Researcher: The target is a bacterial Hedgehog/Intein (Hint) domain-containing protein. Its site combines largely hydrophobic strands with loops rich in small and polar residues, and the binder is an antibody Fv.

Target sequence: MPDPITHYTPDSSSPAGDFFSVTPDDDTDLSIYCRALYIGTTGDLALISVGGTTVTFRNVAAGSILPVRASRVLDTGTTATDIVALW

Starting design: VH: EVQLVESGGGLVQPGGSLRLSCAASGYSISDGPLHWVRQAPGKGLEWVGMIVVAFDFTRFNPNFKDRFTISADTSKNTAYLQMNSLRAEDTAVYYCATGDEDYYAFAYWGQGTLVTVSS VL: DIQMTQSPSSLSASVGDRVTITCKSSQSLLLESSGINYLAWYQQKPGKAPKLLIYWASRLQSGVPSRFSGSGSGTDFTLTISSLQPEDFATYYCQQDFSVPFTFGQGTKVEIK

Predicted structure:
């Protein structure tokens, strides 16, 4: 049973490979292994699910965790900031 | 019947270290963010930081990032605030707090534990 | 960081008085897509932890008396106590939960005249 972390190379600032900052981008995918998204500033969060569906979560509160598996966080429709992928 | 109980406060010399505990009951600390807030004697409230226990993910007020850490032990349903390089200005009552699952304003607070930093 | 400024710092009032406390934020706390303002009010008595009164600027926390109300939007907010009771002599804090780090006003002490 392979460790999924073995094909992931964290940079020198990553704590144990479990987190990374997300810059919303309409054209760039995230890691599909993340289990959640953290939001530091309240806002809406537009994303594409791992199943390919576009979804907008409204009113995501600062300091909260959204337990979703996303392939992409879209710039269009996202007003939340300080987004961190957790896996 | 959510309850939070802080402990571990006391007198410590400048430059010293202290670990505070926040023992939770009536819910699992893995269910949502847990926060630390402090209040210097006769002063207002200051947010210290938070932990999302399920991911061991933390955020801090920038004033505390390099000196304080937050951790948790889910088997004891307890969060910890480790304070290092303590200064006189860190003298305060330290509270742990958490929100309701429907909103994140702090609905639940412990009674606080006093930390005094004095030579 | 979002700075929170309360006014006044203290006031003296009698039982039965209407009391108004204001809070200003350095940035808007309004999420325009939902119309929600991320502003809370707390009451604190000496030697006690803060108690949540109001969330989302105007929503009354469960178990809080209806003489407490919150209003305002954007950057300007008000806590009102319609008829002050003996148990309302305390210090009141506003707090933004719009953006981490969360920040509090400096407090308003309400004292018996």
């Amino acid at each position: 049973m392979p460790d999924p972390i073995t094909h992931y190379t964290p940079d020198s600032s990553s704590p144990a490979g479990d987190f990374f900052s997300v810059t919303p981008d309409d054209d760039t995918d995230l890691s599909i292994y993340c289990r959640a998204l953290y939001i530091g500033t309240t806002g809406d969060l537009a994303l594409i699910s791992v199943g390919g569906t576009t979804v907008t979560f409204r009113n995501v509160a600062a300091g909260s965790i959204l337990p979703v598996r996303a392939s992409r966080v879209l710039d269009t429709g996202t007003t939340a900031t300080d987004i961190v992928a957790l896996w | 019947e959510v309850q939070l109980v802080e402990s571990g406060g006391g007198l410590v010399q400048p430059g010293g270290s202290l670990r505070l505990s926040c023992a939770a009951s009536g819910y699992s600390i893995s269910d949502g963010p847990l926060h630390w807030v402090r209040q210097a004697p006769g002063k207002g409230l200051e947010w210290v930081g938070m932990i999302v226990v399920a991911f061991d993910f933390t955020r801090f007020n920038p004033n505390f990032k390099d000196r304080f850490t937050i951790s948790a032990d889910t088997s004891k349903n307890t969060a910890y605030l480790q304070m290092n390089s303590l200064r006189a200005e860190d003298t305060a009552v330290y509270y742990c707090a958490t929100g309701d699952e429907d909103y994140y304003a702090f609905a639940y607070w412990g009674q606080g534990t006093l930390v005094t930093v004095s030579s | 960081d979002i700075q929170m400024t309360q006014s006044p710092s203290s006031l003296s009032a009698s039982v039965g008085d209407r009391v108004t406390i204001t809070c200003k934020s350095s940035q808007s706390l309004l999420l325009e897509s939902s119309g929600i303002n991320y502003l809370a009010w707390y009451q604190q008595k000496p030697g006690k932890a803060p108690k949540l009164l109001i969330y989302w600027a105007s929503r009354l926390q469960s178990g809080v008396p209806s003489r407490f109300s919150g209003s305002g939007s954007g950057t300007d907010f008000t806590l009102t106590i319609s008829s002050l009771q003996p148990e309302d002599f305390a210090t009141y804090y506003c707090q933004q939960d719009f953006s981490v780090p969360f920040t509090f006003g400096q407090g308003t002490k309400v004292e018996i005249k």

Modeller: All structures and binding outcomes here are computed, not measured. Numbering is sequential along each chain; HC and LC mark the binder's heavy and light chains, and unmarked residues are the target's. Each trial starts from, and is compared with, the best design so far, called the template.

Researcher: What does HC valine 52 to phenylalanine do?

Modeller: It is predicted to weaken binding greatly. HC Val52, in CDR-H2, rests against Ile65. The replacement is still hydrophobic but bulkier; the variant has no reliable pose, so the cause is unclear.

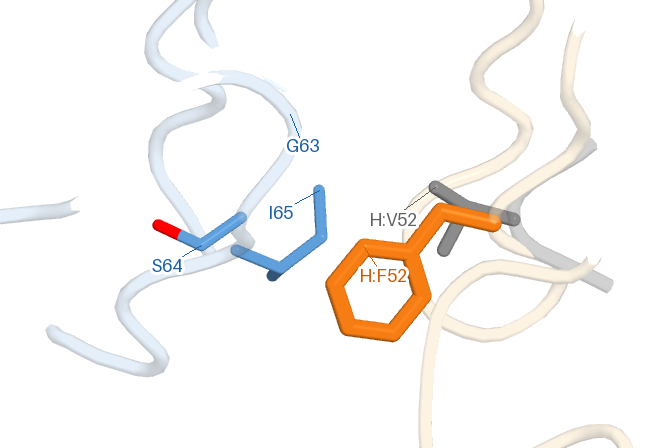
HC valine 52 to phenylalanine is overlaid on the template pose near Gly63, Ser64 and Ile65, with the old side chain gray, the new orange and target residues blue. Only one of the repeated predictions is pictured each time, with dashes for its possible hydrogen bonds; the text goes by what most predictions agree on, which may be fewer bonds.

Researcher: And HC phenylalanine 57 to leucine, LC leucine 31 to tyrosine and LC serine 99 to glycine?

Modeller: That variant scores far below the template. HC Phe57 covers Phe19, Tyr38, Val84 and Leu86; LC Leu31 meets Thr42, Gly43 and Asn59; LC Ser99 hydrogen-bonds to Thr41. The new contacts are uncertain. Losing the ring or the serine hydroxyl could matter, but neither loss is isolated.

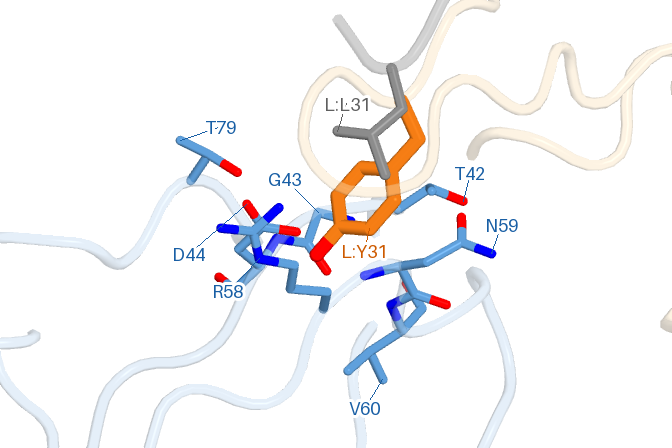
LC leucine 31 to tyrosine is overlaid on the template pose near Thr42, Gly43, Asp44 and Asn59.

Researcher: What about HC aspartate 102 to proline?

Modeller: It comes out far behind in the prediction. This CDR-H3 aspartate has no stable target contact, and the variant cannot be placed confidently. Proline restricts the backbone, so loop shape may be involved.

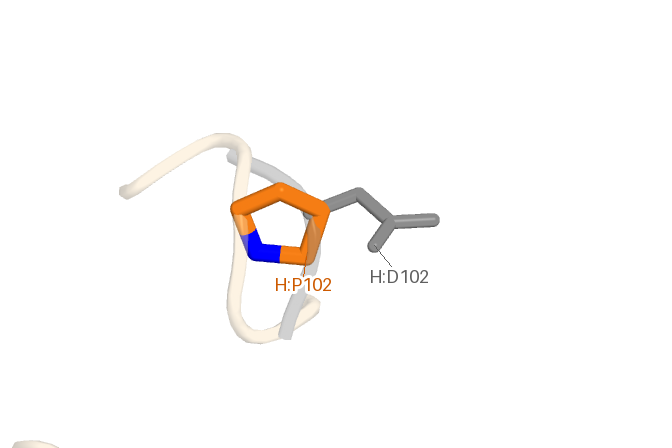
HC aspartate 102 to proline is overlaid on the template pose, with no target residue close enough to draw.

Researcher: LC phenylalanine 98 to leucine?

Modeller: This is expected to reduce affinity sharply. LC Phe98, in CDR-L3, lies against Thr41 and Thr42 while its backbone hydrogen-bonds to Thr42. Leucine yields no dependable pose; perhaps the flat ring helps hold that backbone in position.

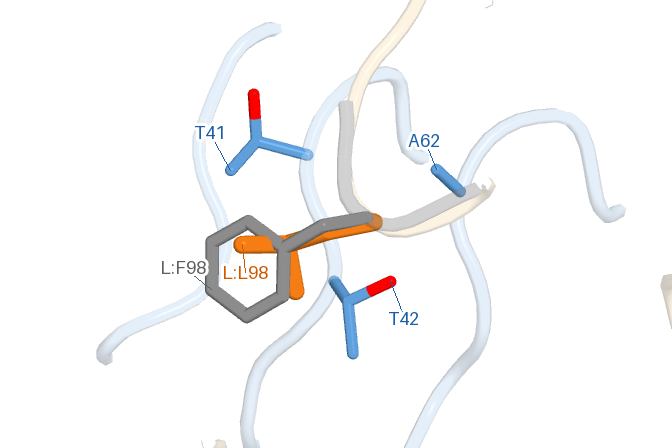
LC phenylalanine 98 to leucine is overlaid on the template pose beside Thr41, Thr42 and Ala62.

Researcher: How does HC phenylalanine 55 to isoleucine fare?

Modeller: The variant is a much poorer predicted binder. The CDR-H2 ring contacts Arg35, Ala36 and Leu86. A shorter, branched side chain may not span that surface, though no trustworthy pose emerges to show it.

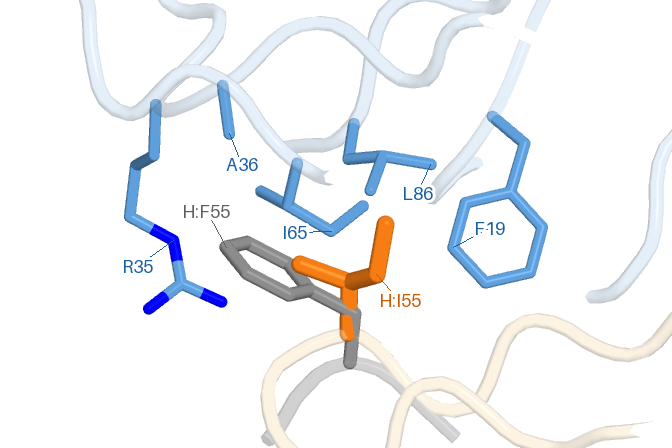
HC phenylalanine 55 to isoleucine is overlaid on the template pose near Arg35, Ala36 and Leu86.

Researcher: What of tyrosine 38 to serine, aspartate 97 to isoleucine and serine 99 to tyrosine, all in LC?

Modeller: Together they score far below the template, which remains the starting design. LC Tyr38 touches Thr42 and Ala61 and hydrogen-bonds to Asn59, LC Asp97 grazes Thr42 and Ala62, and LC Ser99 bonds to Thr41. The replacements plausibly disturb this grip on the loops, but the resulting pose is unresolved.

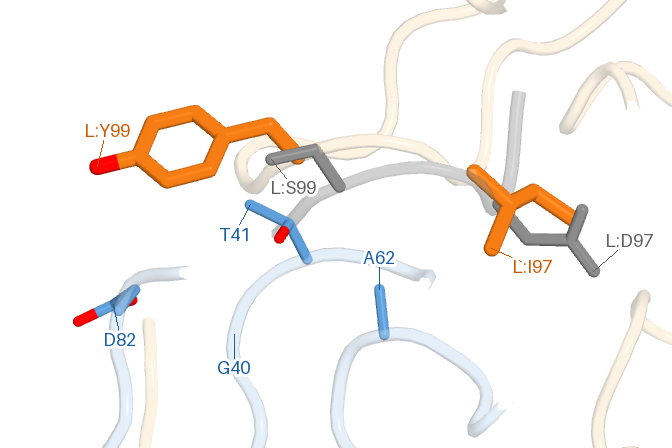
LC serine 99 to tyrosine and LC aspartate 97 to isoleucine appear with Gly40, Thr41, Ala62 and Asp82.

Researcher: And HC valine 52 to phenylalanine, LC arginine 59 to threonine and LC aspartate 97 to leucine?

Modeller: This combination comes out ahead in the prediction and becomes the template. HC Phe52 keeps valine's contact with Ile65 and adds Tyr38, Gly63 and Ser64, while HC Phe55 also gains Ile65. LC position 59 makes no lasting contact either way, and LC Leu97 only brushes Thr42 and Ala62, as the aspartate does. Since the phenylalanine loses alone, one or both LC replacements seem to matter, possibly by removing a charge beside the interface.

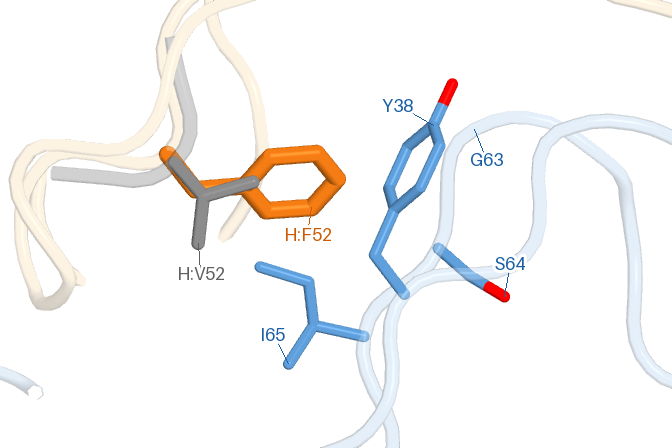
HC valine 52 to phenylalanine appears with Tyr38, Gly63, Ser64 and Ile65.

Researcher: What about HC phenylalanine 55 to tyrosine, HC tyrosine 104 to tryptophan and LC serine 99 to glycine?

Modeller: They are predicted to weaken binding. HC Tyr55 retains Ala36, Ile65 and Leu86, and HC Trp104 adds Ser64 to the existing Ala61 contact. LC Gly99, however, gives up the hydrogen bond and packing with Thr41, a plausible cause that this trial cannot isolate.

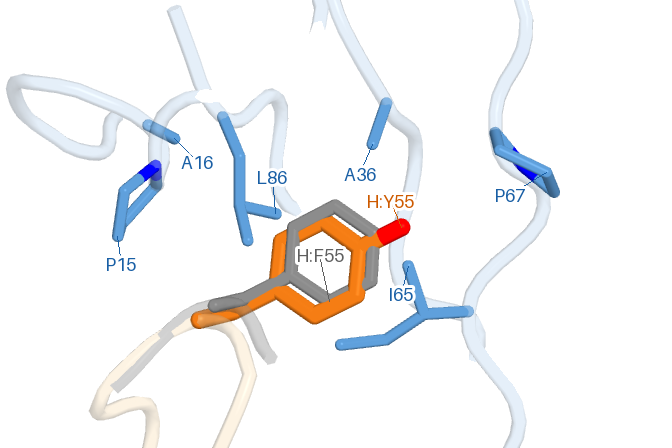
HC phenylalanine 55 to tyrosine appears with Ala36, Ile65, Pro67 and Leu86.

Researcher: HC phenylalanine 52 to leucine, LC serine 33 to arginine and LC serine 34 to aspartate?

Modeller: The set is expected to reduce affinity greatly. HC Leu52 holds Tyr38 and Ile65 but loses Gly63 and Ser64. LC Arg33 trades a hydrogen bond to Asp44 for packing against Asp44 and Arg58, whose positive charge may repel it. LC Asp34 gains a hydrogen bond to Asn59, but LC Tyr38 loses its own.

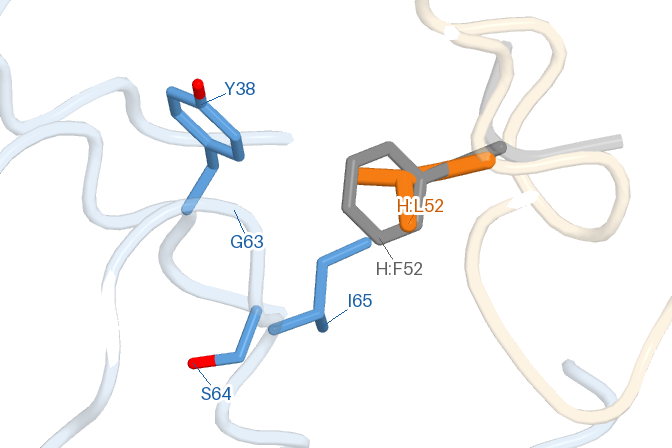
HC phenylalanine 52 to leucine appears with Tyr38, Gly63, Ser64 and Ile65.

Researcher: How about HC phenylalanine 57 to histidine, HC arginine 59 to glutamine and LC valine 100 to methionine?

Modeller: That variant falls far behind in the prediction. In the template, HC Phe57 covers the hydrophobic strands, HC Arg59 leans on Tyr38, and LC Val100 touches Gly40 and Ala62, pairing backbones with Gly40. Polar histidine may suit the strands poorly, but without a reliable pose any of the replacements could be responsible.

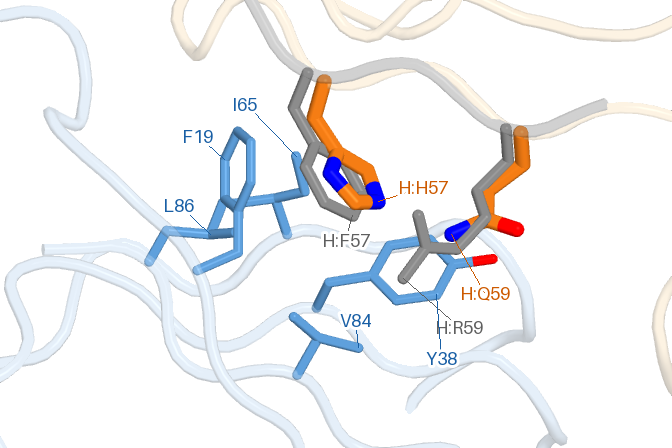
HC phenylalanine 57 to histidine and HC arginine 59 to glutamine appear with Phe19, Tyr38, Val84 and Leu86.

Researcher: What does LC phenylalanine 98 to leucine do on this template?

Modeller: Again it scores far below, with no convincing pose. Its loss in both backgrounds suggests that the ring against Thr41 and Thr42 supplies something that hydrophobicity alone does not.

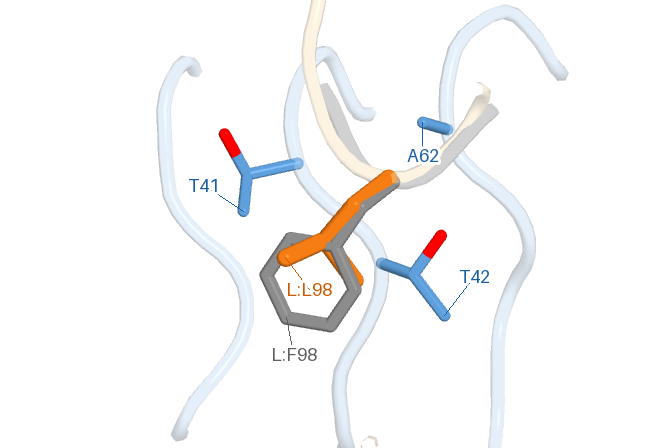
LC phenylalanine 98 to leucine appears with Thr41, Thr42 and Ala62.

Researcher: And leucine 31 to tyrosine, leucine 97 to isoleucine and serine 99 to glycine, all in LC?

Modeller: The result is a poorer predicted binder. LC Tyr31 leaves Thr42 and hydrogen-bonds to Asp44 and the Asn59 backbone, but LC Ser33 loses its Asp44 bond and LC Ser34 its Asn59 contact. LC position 97 stays marginal, and LC Gly99 forfeits the Thr41 bond. The new bonds apparently do not repay the losses.

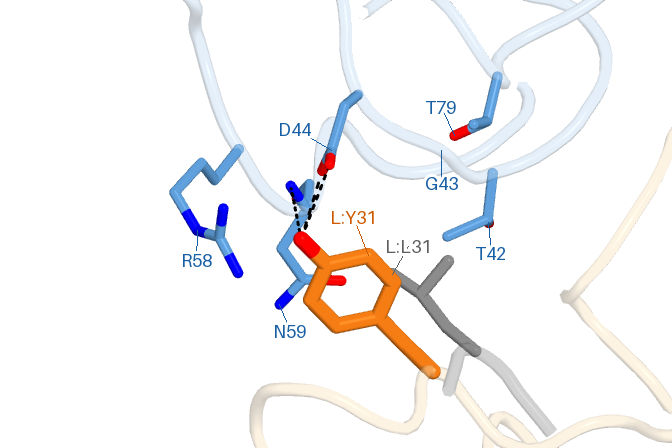
LC leucine 31 to tyrosine appears with Thr42, Gly43, Asp44 and Asn59.

Researcher: What of phenylalanine 55 to tyrosine, aspartate 102 to proline and tyrosine 103 to glycine, all in HC?

Modeller: They are predicted to strengthen binding, and all enter the template. HC Tyr55 adds Arg35 to Ala36, Ile65 and Leu86. From positions previously without stable contacts, HC Pro102 meets Ser64 and HC Gly103 grazes Ala61, which HC Tyr104 releases. Proline alone loses on the starting design, so a flexible neighbouring glycine may accommodate it, though credit cannot be divided.

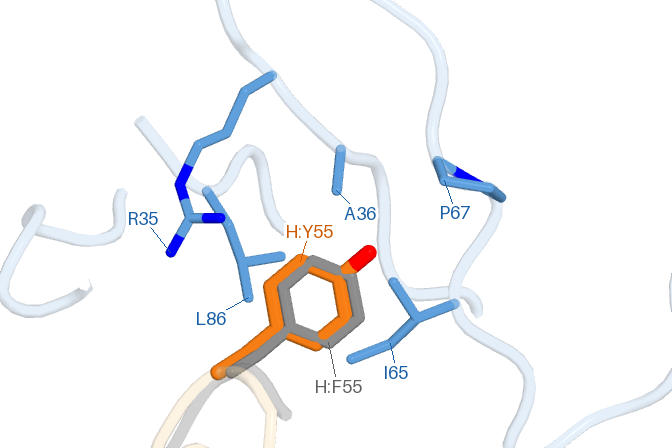
HC phenylalanine 55 to tyrosine appears with Arg35, Ala36, Ile65 and Leu86.

Researcher: HC proline 102 to histidine, LC tyrosine 38 to glutamate and LC leucine 97 to isoleucine?

Modeller: This trial scores far below the template. HC His102 loses Ser64, LC Glu38 keeps Thr42 but loses Ala61, and LC position 97 remains peripheral. The binder also shifts, parting LC Leu31 from Thr42 and costing LC Val100 its packing against Gly40. The loss therefore seems spread across several loops.

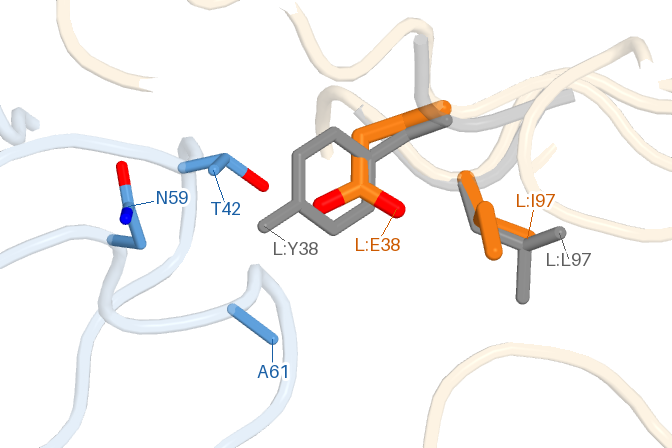
LC tyrosine 38 to glutamate and LC leucine 97 to isoleucine appear with Thr42, Asn59 and Ala61.

Researcher: And HC alanine 105 to glycine?

Modeller: It is expected to enhance affinity and is kept. Neither residue steadily touches the target, so contacts do not explain the gain. Added flexibility in CDR-H3 is one possibility.

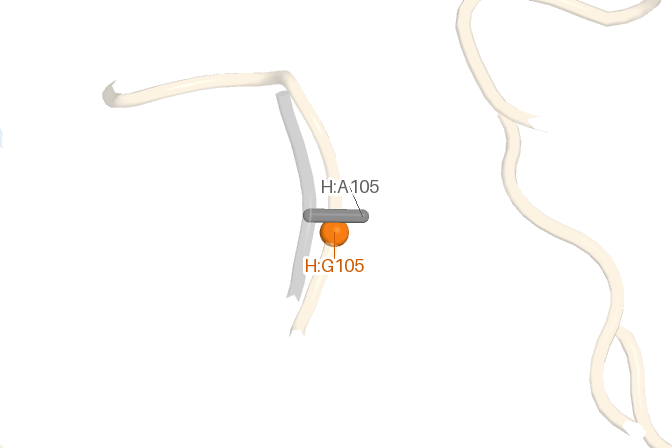
HC alanine 105 to glycine appears with no target residue close enough to draw.

Researcher: Which design is best overall?

Modeller: The one carrying HC Phe52, Tyr55, Pro102, Gly103 and Gly105, with LC Thr59 and Leu97. It is a far better predicted binder than the start, with a confidently modelled interface.

Final design: VH: EVQLVESGGGLVQPGGSLRLSCAASGYSISDGPLHWVRQAPGKGLEWVGMIFVAYDFTRFNPNFKDRFTISADTSKNTAYLQMNSLRAEDTAVYYCATGDEPGYGFAYWGQGTLVTVSS VL: DIQMTQSPSSLSASVGDRVTITCKSSQSLLLESSGINYLAWYQQKPGKAPKLLIYWASTLQSGVPSRFSGSGSGTDFTLTISSLQPEDFATYYCQQLFSVPFTFGQGTKVEIK

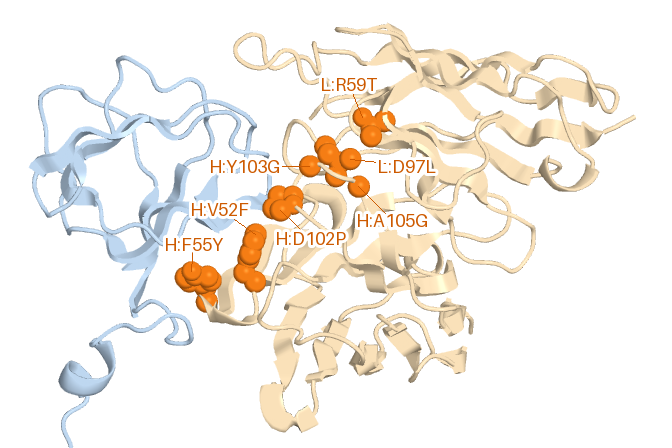
The final complex shows the target in pale blue, the binder in pale orange and side chains that differ from the start as orange spheres.

Researcher: What does this target want from a binder?

Modeller: The predictions favor aromatic rings at HC positions 52, 55 and 57 over the strands around Tyr38, Ile65 and Leu86. At the loops, they favor LC Phe98 against Thr41 and Thr42, LC Tyr38 against Thr42 and Ala61, backbone pairing from LC Phe98 and LC Val100, and small hydrogen-bonding serines at LC positions 33 and 99. Context matters: HC Phe52 gains only alongside LC Thr59 and LC Leu97, and HC Pro102 alongside HC Tyr55 and HC Gly103, after which HC Gly105 helps as a single replacement.

They disfavor leucine at LC position 98 and isoleucine at HC position 55. Less certainly, since these replacements come only in groups, they disfavor giving up HC Phe57, LC Tyr38 or LC Ser99, or placing a positive charge beside Arg58.